A nanobody against a pentatricopeptide repeat protein

The surface that this nanobody covers is a largely hydrophobic patch of helices, bordered by a polar loop, on a pentatricopeptide repeat-containing protein from Phaseolus angularis. All structures and binding effects described here come from computation, and none has been measured.

The target sequence is: MSNKQKIHLHCHSRPPSPDHDNVHNSVSQFRSMFHMRPLPSIYQFGQILGSLTRMKHYSTTTSLFKQMELKGIQSNLVILNIVIYCFWSLS

The starting nanobody is: EVQLVESGGGLVQPGGSLRLSCAASGGTDRYDTMGWFRQAPGKEREFVAAIILSVGSTAYADSVKGRFTISADNSKNTAYLQMNSLKPEDTAVYYCAKMRGFSFDDWGQGTLVTVSS

Predicted structure:
Amino acid sequence: MSNKQKIHLHCHSRPPSPDHDNVHNSVSQFRSMFHMRPLPSIYQFGQILGSLTRMKHYSTTTSLFKQMELKGIQSNLVILNIVIYCFWSLS
Amino acid sequence: EVQLVESGGGLVQPGGSLRLSCAASGGTDRYDTMGWFRQAPGKEREFVAAIILSVGSTAYADSVKGRFTISADNSKNTAYLQMNSLKPEDTAVYYCAKMRGFSFDDWGQGTLVTVSS
């Protein structure tokens, strides 16, 4: 009997924010977080990636995610869902 | 329909290691994701790890970061979960799952992992 349970990946629900529409501020903030010690939480990285995805900056989002991976920052399911959405949106 | 077959579960002492495998049948899109979930008795099924197959990007639950490693062999349509430094709280039925579109719709039957002193 196949297992028919479904777990839907939740696109993280993103409340409106005054800073969501400012791509340059979001990218700058994301990159500056790589230099913070201690590193910000994975939730903080996810908030920025989600914001950029909501603004439809898919290739920017995947680029920042790749930088996050190169720095050895392990992702969570929320961020992976965001990145999957971006990959499908670009294809 | 995609079929998923897990293997590699068993009984292991705390601090031990196990390697789970999940072989998928059927076609695979470039951005398909395979993942592992687990369900302990009396608890909800929870995310463990996932990998975007052709990209190789991974994600982990906080409780397993640094101890578990997910990988894939796309030529065999197989995902692996290397579980190191196992703890009693890792005891669960482990389910392989495959995401199509944006939800994990395809599930294996599960393989039991018991970590007991």

Residues are numbered sequentially along each chain, not by an antibody scheme. At the start, the binder's CDR2 lies across target residues F65, L80, I84 and F87, while CDR1 and CDR3 meet around the target's W88. Every change is made in the binder, and each design is built on and compared with the best design so far.

The first design changes S to T at position 57, and predicted affinity falls sharply. In CDR2, S57 rests against the target's F65 and hydrogen bonds to its E69. Threonine keeps the hydroxyl but adds a methyl group, which may crowd the site. No reliable pose emerges to show this.

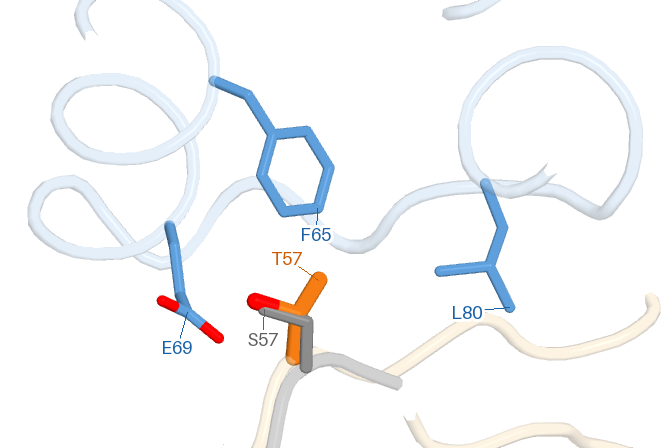
S to T at position 57 near target F65, E69 and L80, with the old side chain gray, the new one orange and target residues blue. Dashes in these pictures mark polar contacts in a single prediction; only those that persist from model to model count as bonds in the text.

Changing S to W at position 57 together with F to L at position 102 is predicted to be very damaging. The first puts a bulky ring beside target E69, and the second shrinks a CDR3 side chain that lay against target I84, Y85 and W88. The model cannot place this binder with confidence, and either change could be responsible.

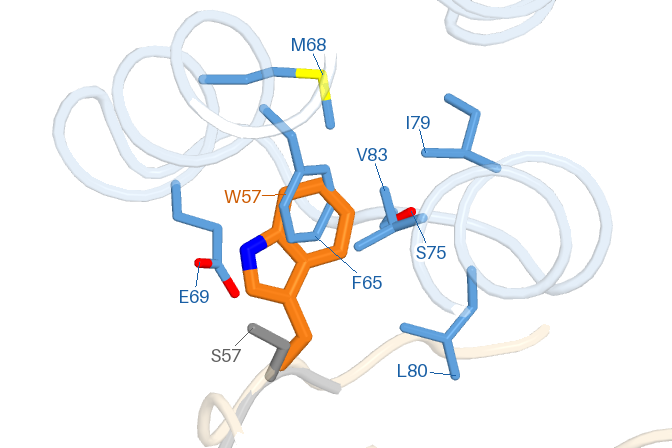
S to W at position 57, laid onto the earlier pose, near target F65, E69 and L80.

A change of I to R at position 52 is predicted to diminish binding greatly. This CDR2 isoleucine nestles among the target's L80, I84 and F87. The variant has no dependable pose, plausibly because a charged group is costly to bury among nonpolar side chains.

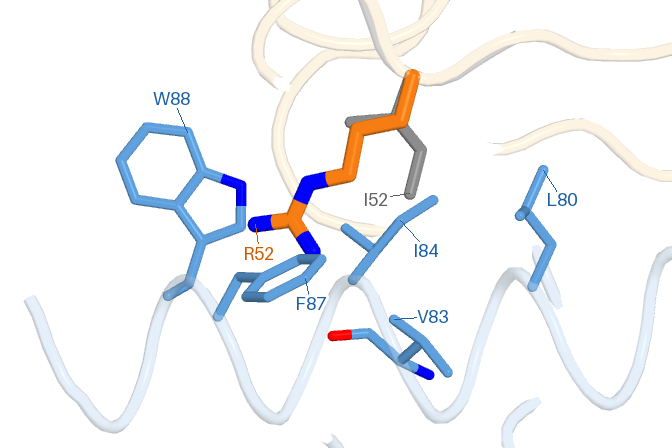
I to R at position 52, laid onto the earlier pose, near target L80, I84 and F87.

With M to R at position 99, predicted affinity rises. Methionine at this CDR3 position contacts target I84. Arginine keeps that contact and adds a hydrogen bond to target N81, which probably outweighs the loss of packing on I84 by the binder's T33 and F102. This becomes the best design so far.

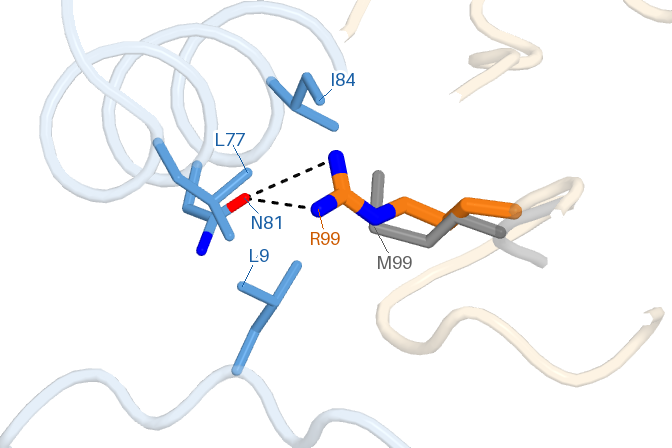
M to R at position 99, with target L77, N81 and I84.

The next design pairs S to N at position 57 with R to P at position 99, and is expected to hurt binding badly. Proline cannot make arginine's hydrogen bond to target N81, and it constrains the CDR3 backbone. With two changes and no trustworthy pose, the cause stays open.

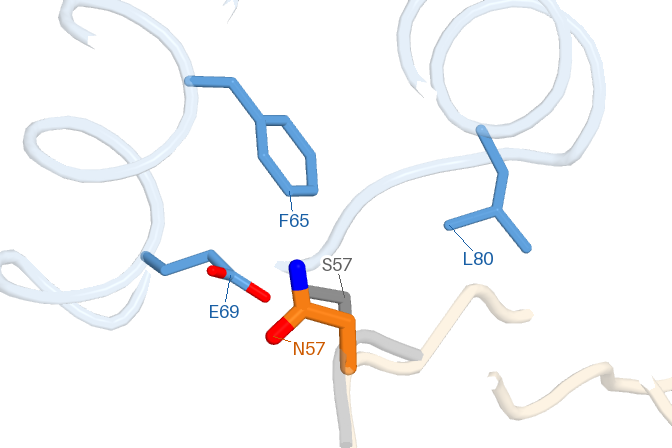
S to N at position 57, laid onto the earlier pose, near target F65, E69 and L80.

S to T at position 57 returns, now alongside R99, and is predicted to diminish binding. This time the complex can be modelled. Threonine still touches target F65 but loses the hydrogen bond to E69, suggesting that a hydroxyl is useful here only if it can point the right way.

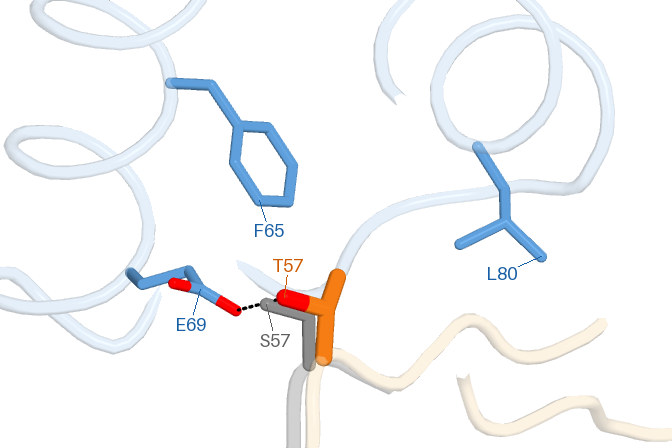
S to T at position 57, with target F65, E69 and L80.

Predicted affinity falls when G to D at position 101 is combined with F to L at position 104. The original CDR3 residues only graze the target, at I84 and L77 respectively, and neither replacement makes a lasting contact. The binder shifts, so that its T33 meets target I84 while its R99 slips off that residue.

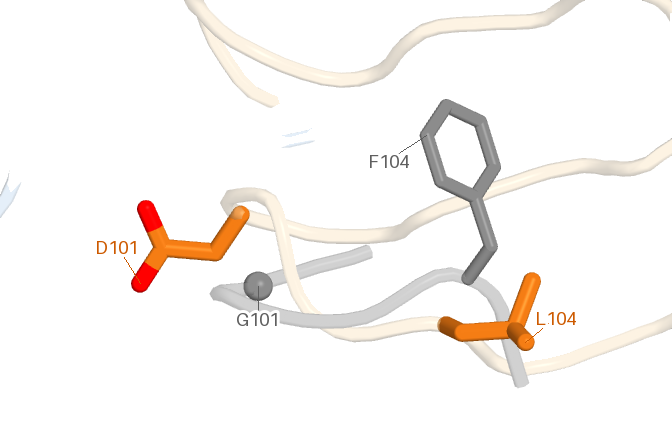
G to D at position 101 and F to L at position 104, with the old binder laid onto the new pose and no target residue near enough to draw.

On its own, S to N at position 57 is expected to hurt. Asparagine preserves both the packing on target F65 and the hydrogen bond to E69, and the binder's G66 gains a backbone hydrogen bond to target Q74. The contacts do not explain the loss.

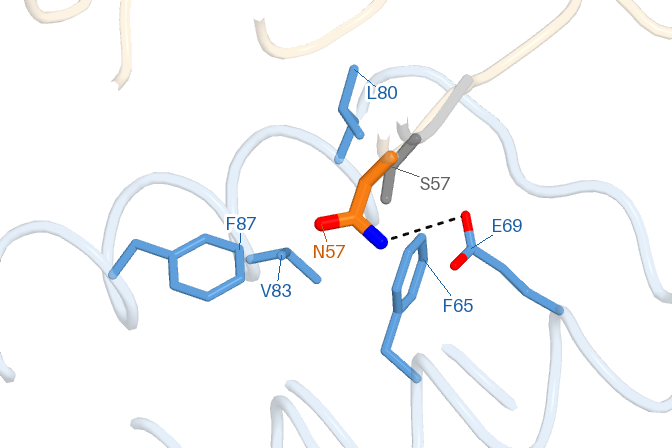
S to N at position 57, with target F65, E69 and L80.

Two CDR1 changes, R to K at position 30 and Y to F at position 31, are together predicted to boost binding. R30 had no steady partner, and K30 just brushes target S91. In the best design so far Y31 lies against target F87, whereas F31 engages both F87 and W88. A ring without a hydroxyl may settle better against these aromatics, though the two changes cannot be credited separately. Both are carried forward.

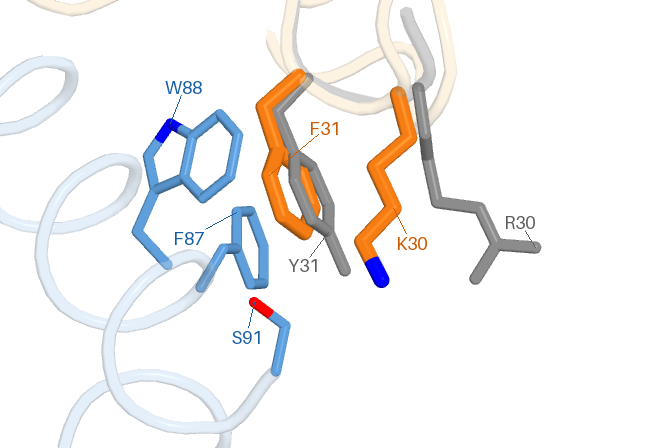
R to K at position 30 and Y to F at position 31, with target F87, W88 and S91.

Combining S to I at position 57 with G to P at position 101 brings a steep fall in predicted affinity. Isoleucine has no polar group to offer target E69, and proline stiffens CDR3 where glycine had no steady contact. No convincing pose is available to tell these effects apart.

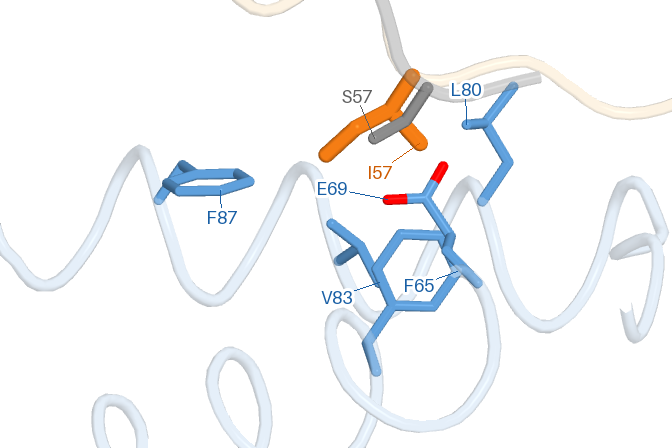
S to I at position 57, with target F65, E69 and L80.

F to R at position 31 is predicted to be severely damaging. Arginine still lies against target F87 and W88, but the binder's F102 loses W88, while its T33 gains I84. A flexible, charged side chain is probably a poor substitute for a nonpolar one in this cluster of rings.

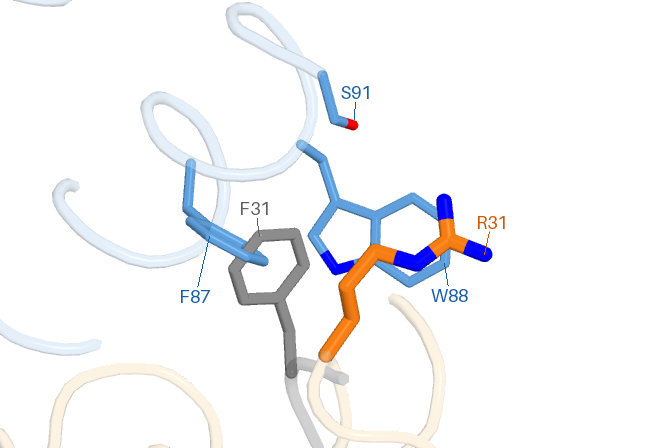
F to R at position 31, with target F87, W88 and S91.

A design with K to R at position 30 and A to Q at position 59 is expected to hurt greatly, and its pose is uncertain. The first change restores the starting residue. The second enlarges a CDR2 alanine that sits against target S75, N76 and L80, so crowding is a reasonable but unproven explanation.

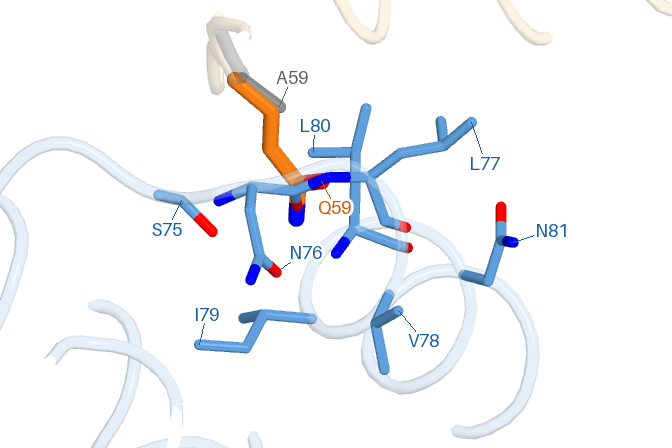
A to Q at position 59, laid onto the earlier pose, near target S75, N76 and L80.

Changing G to R at position 101 is predicted to be advantageous. Glycine made no steady contact, whereas arginine packs against target W88. Its long chain and flat, charged tip are well suited to an indole ring, which may account for the gain. R101 joins the best design so far.

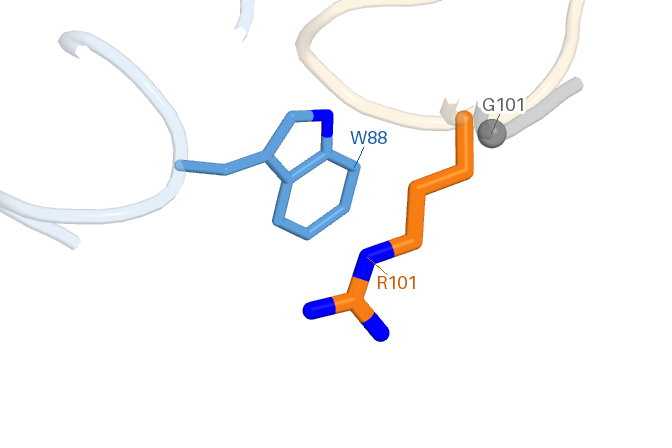
G to R at position 101, with target W88.

For S to D at position 57, predicted affinity falls a long way. No reliable pose is found, but the change would replace a hydrogen bond donor with a negative charge next to target E69, making repulsion a likely cause.

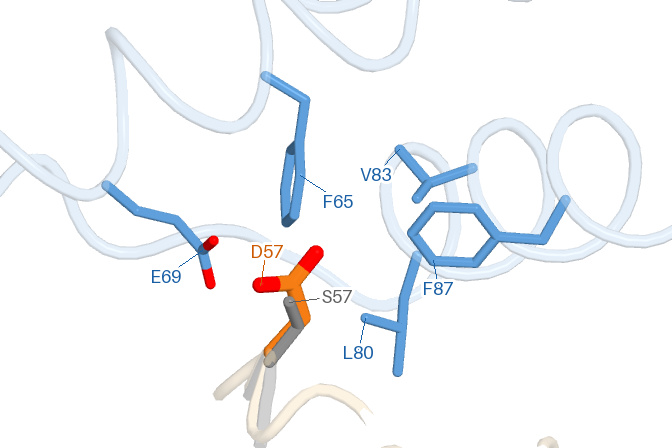
S to D at position 57, laid onto the earlier pose, near target F65, E69 and F87.

F to I at position 31 is predicted to be tolerated, with binding about unchanged. Isoleucine covers target F87 and W88 as phenylalanine did, so an aromatic ring seems dispensable. The binder's D29 and R100 gain contacts with target W88, and its T33 with I84, without a net benefit. F31 is retained.

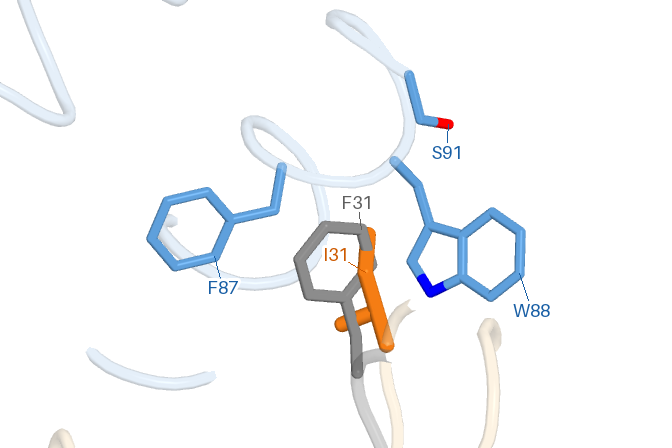
F to I at position 31, with target F87, W88 and S91.

S to T at position 57, accompanied by D to A at position 105, is predicted to diminish binding. Threonine again keeps target F65 and loses the hydrogen bond to E69. Position 105 in CDR3 has no steady contact before or after, and the result matches that of threonine alone in the R99 design.

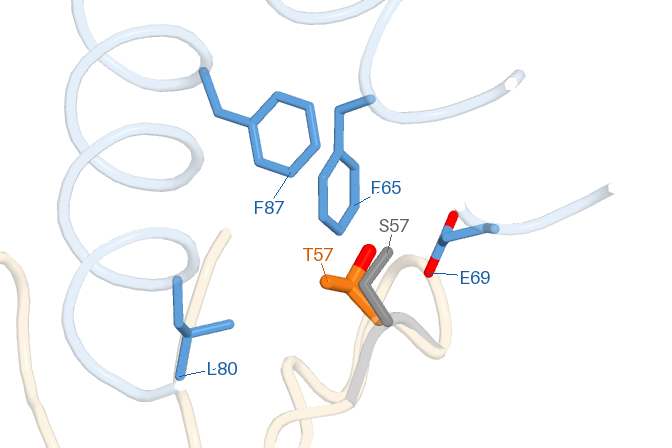
S to T at position 57, with target F65, E69 and L80.

With F to S at position 31, predicted affinity drops heavily. Serine no longer holds either F87 or W88 of the target, and a new contact between binder T33 and target I84 does not compensate. It appears too small and polar to cover these rings.

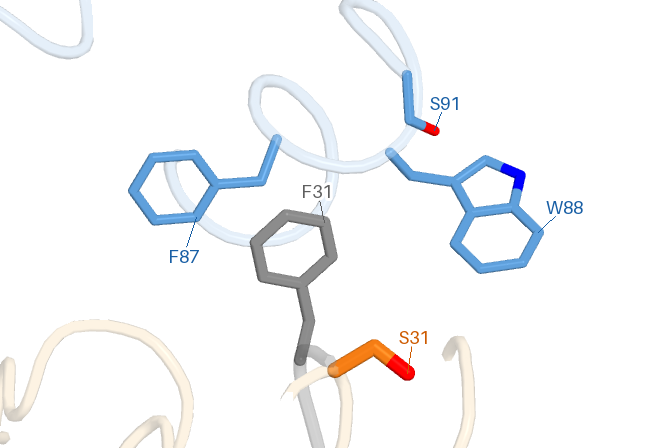
F to S at position 31, with target F87, W88 and S91.

A to P at position 50 is expected to hurt severely. This alanine at the start of CDR2 has only a glancing contact with target L80, and the variant cannot be placed confidently. Proline may distort the strand that supports the loop.

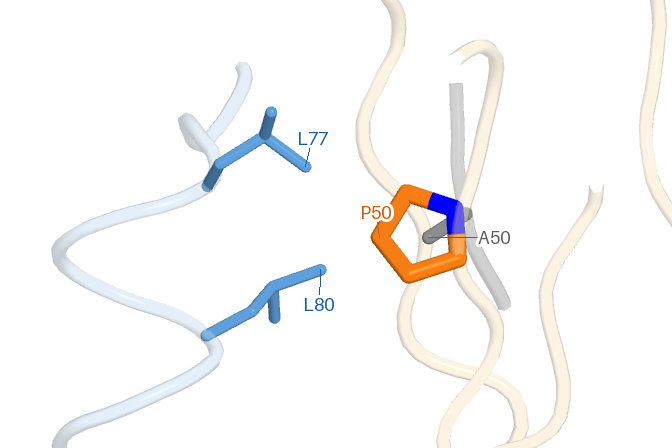
A to P at position 50, with target L77 and L80.

Changing R to A at position 99 is predicted to diminish binding. Alanine gives up both the hydrogen bond to target N81 and the packing on I84, supporting the view that this position benefits from length and a polar tip. R99 stays.

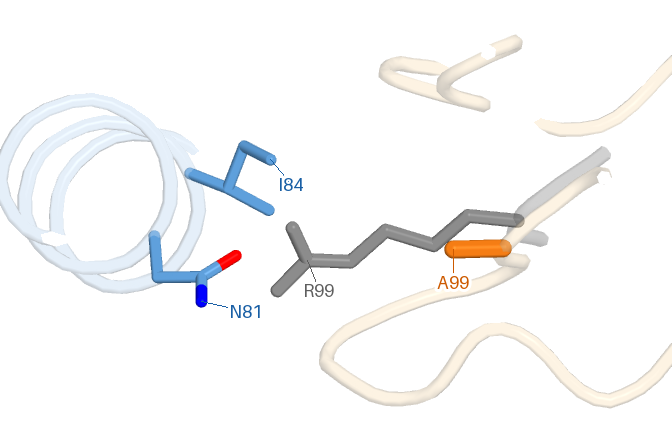
R to A at position 99, with target N81 and I84.

The best design overall carries K30, F31, R99 and R101. It has a confidently modelled interface and is predicted to bind far better than the starting nanobody.

Its sequence is: EVQLVESGGGLVQPGGSLRLSCAASGGTDKFDTMGWFRQAPGKEREFVAAIILSVGSTAYADSVKGRFTISADNSKNTAYLQMNSLKPEDTAVYYCAKRRRFSFDDWGQGTLVTVSS

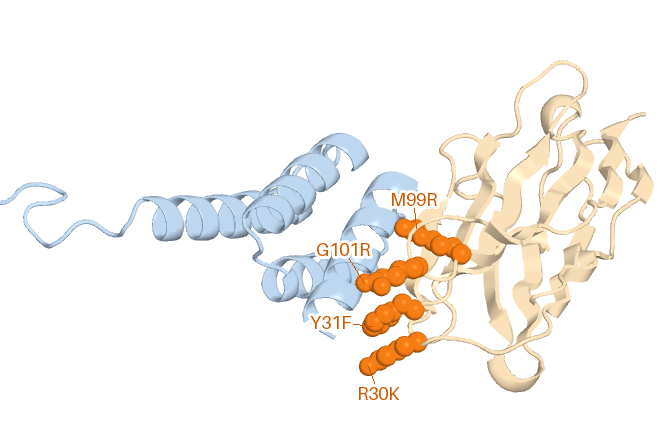
The final complex, with the target pale blue, the binder pale orange and the side chains that differ from the start as orange spheres.

Against this target, the predictions favor a nonpolar center with well-placed polar groups around it. Binder position 31 does best with a sizeable hydrophobic residue, F or I, against target F87 and W88, and I52 suits the patch formed by target L80, I84 and F87. Arginine is favored at position 99, reaching target N81 and I84, and at position 101, against target W88. At position 57, beside target F65 and E69, no replacement tried matches serine. The binder's F47, V55, A59, Y60, K65 and F102 complete the interface, though none is varied alone. The predictions argue against arginine at positions 31 and 52, small residues at 31 and 99, a larger or acidic residue at 57, and proline at 50.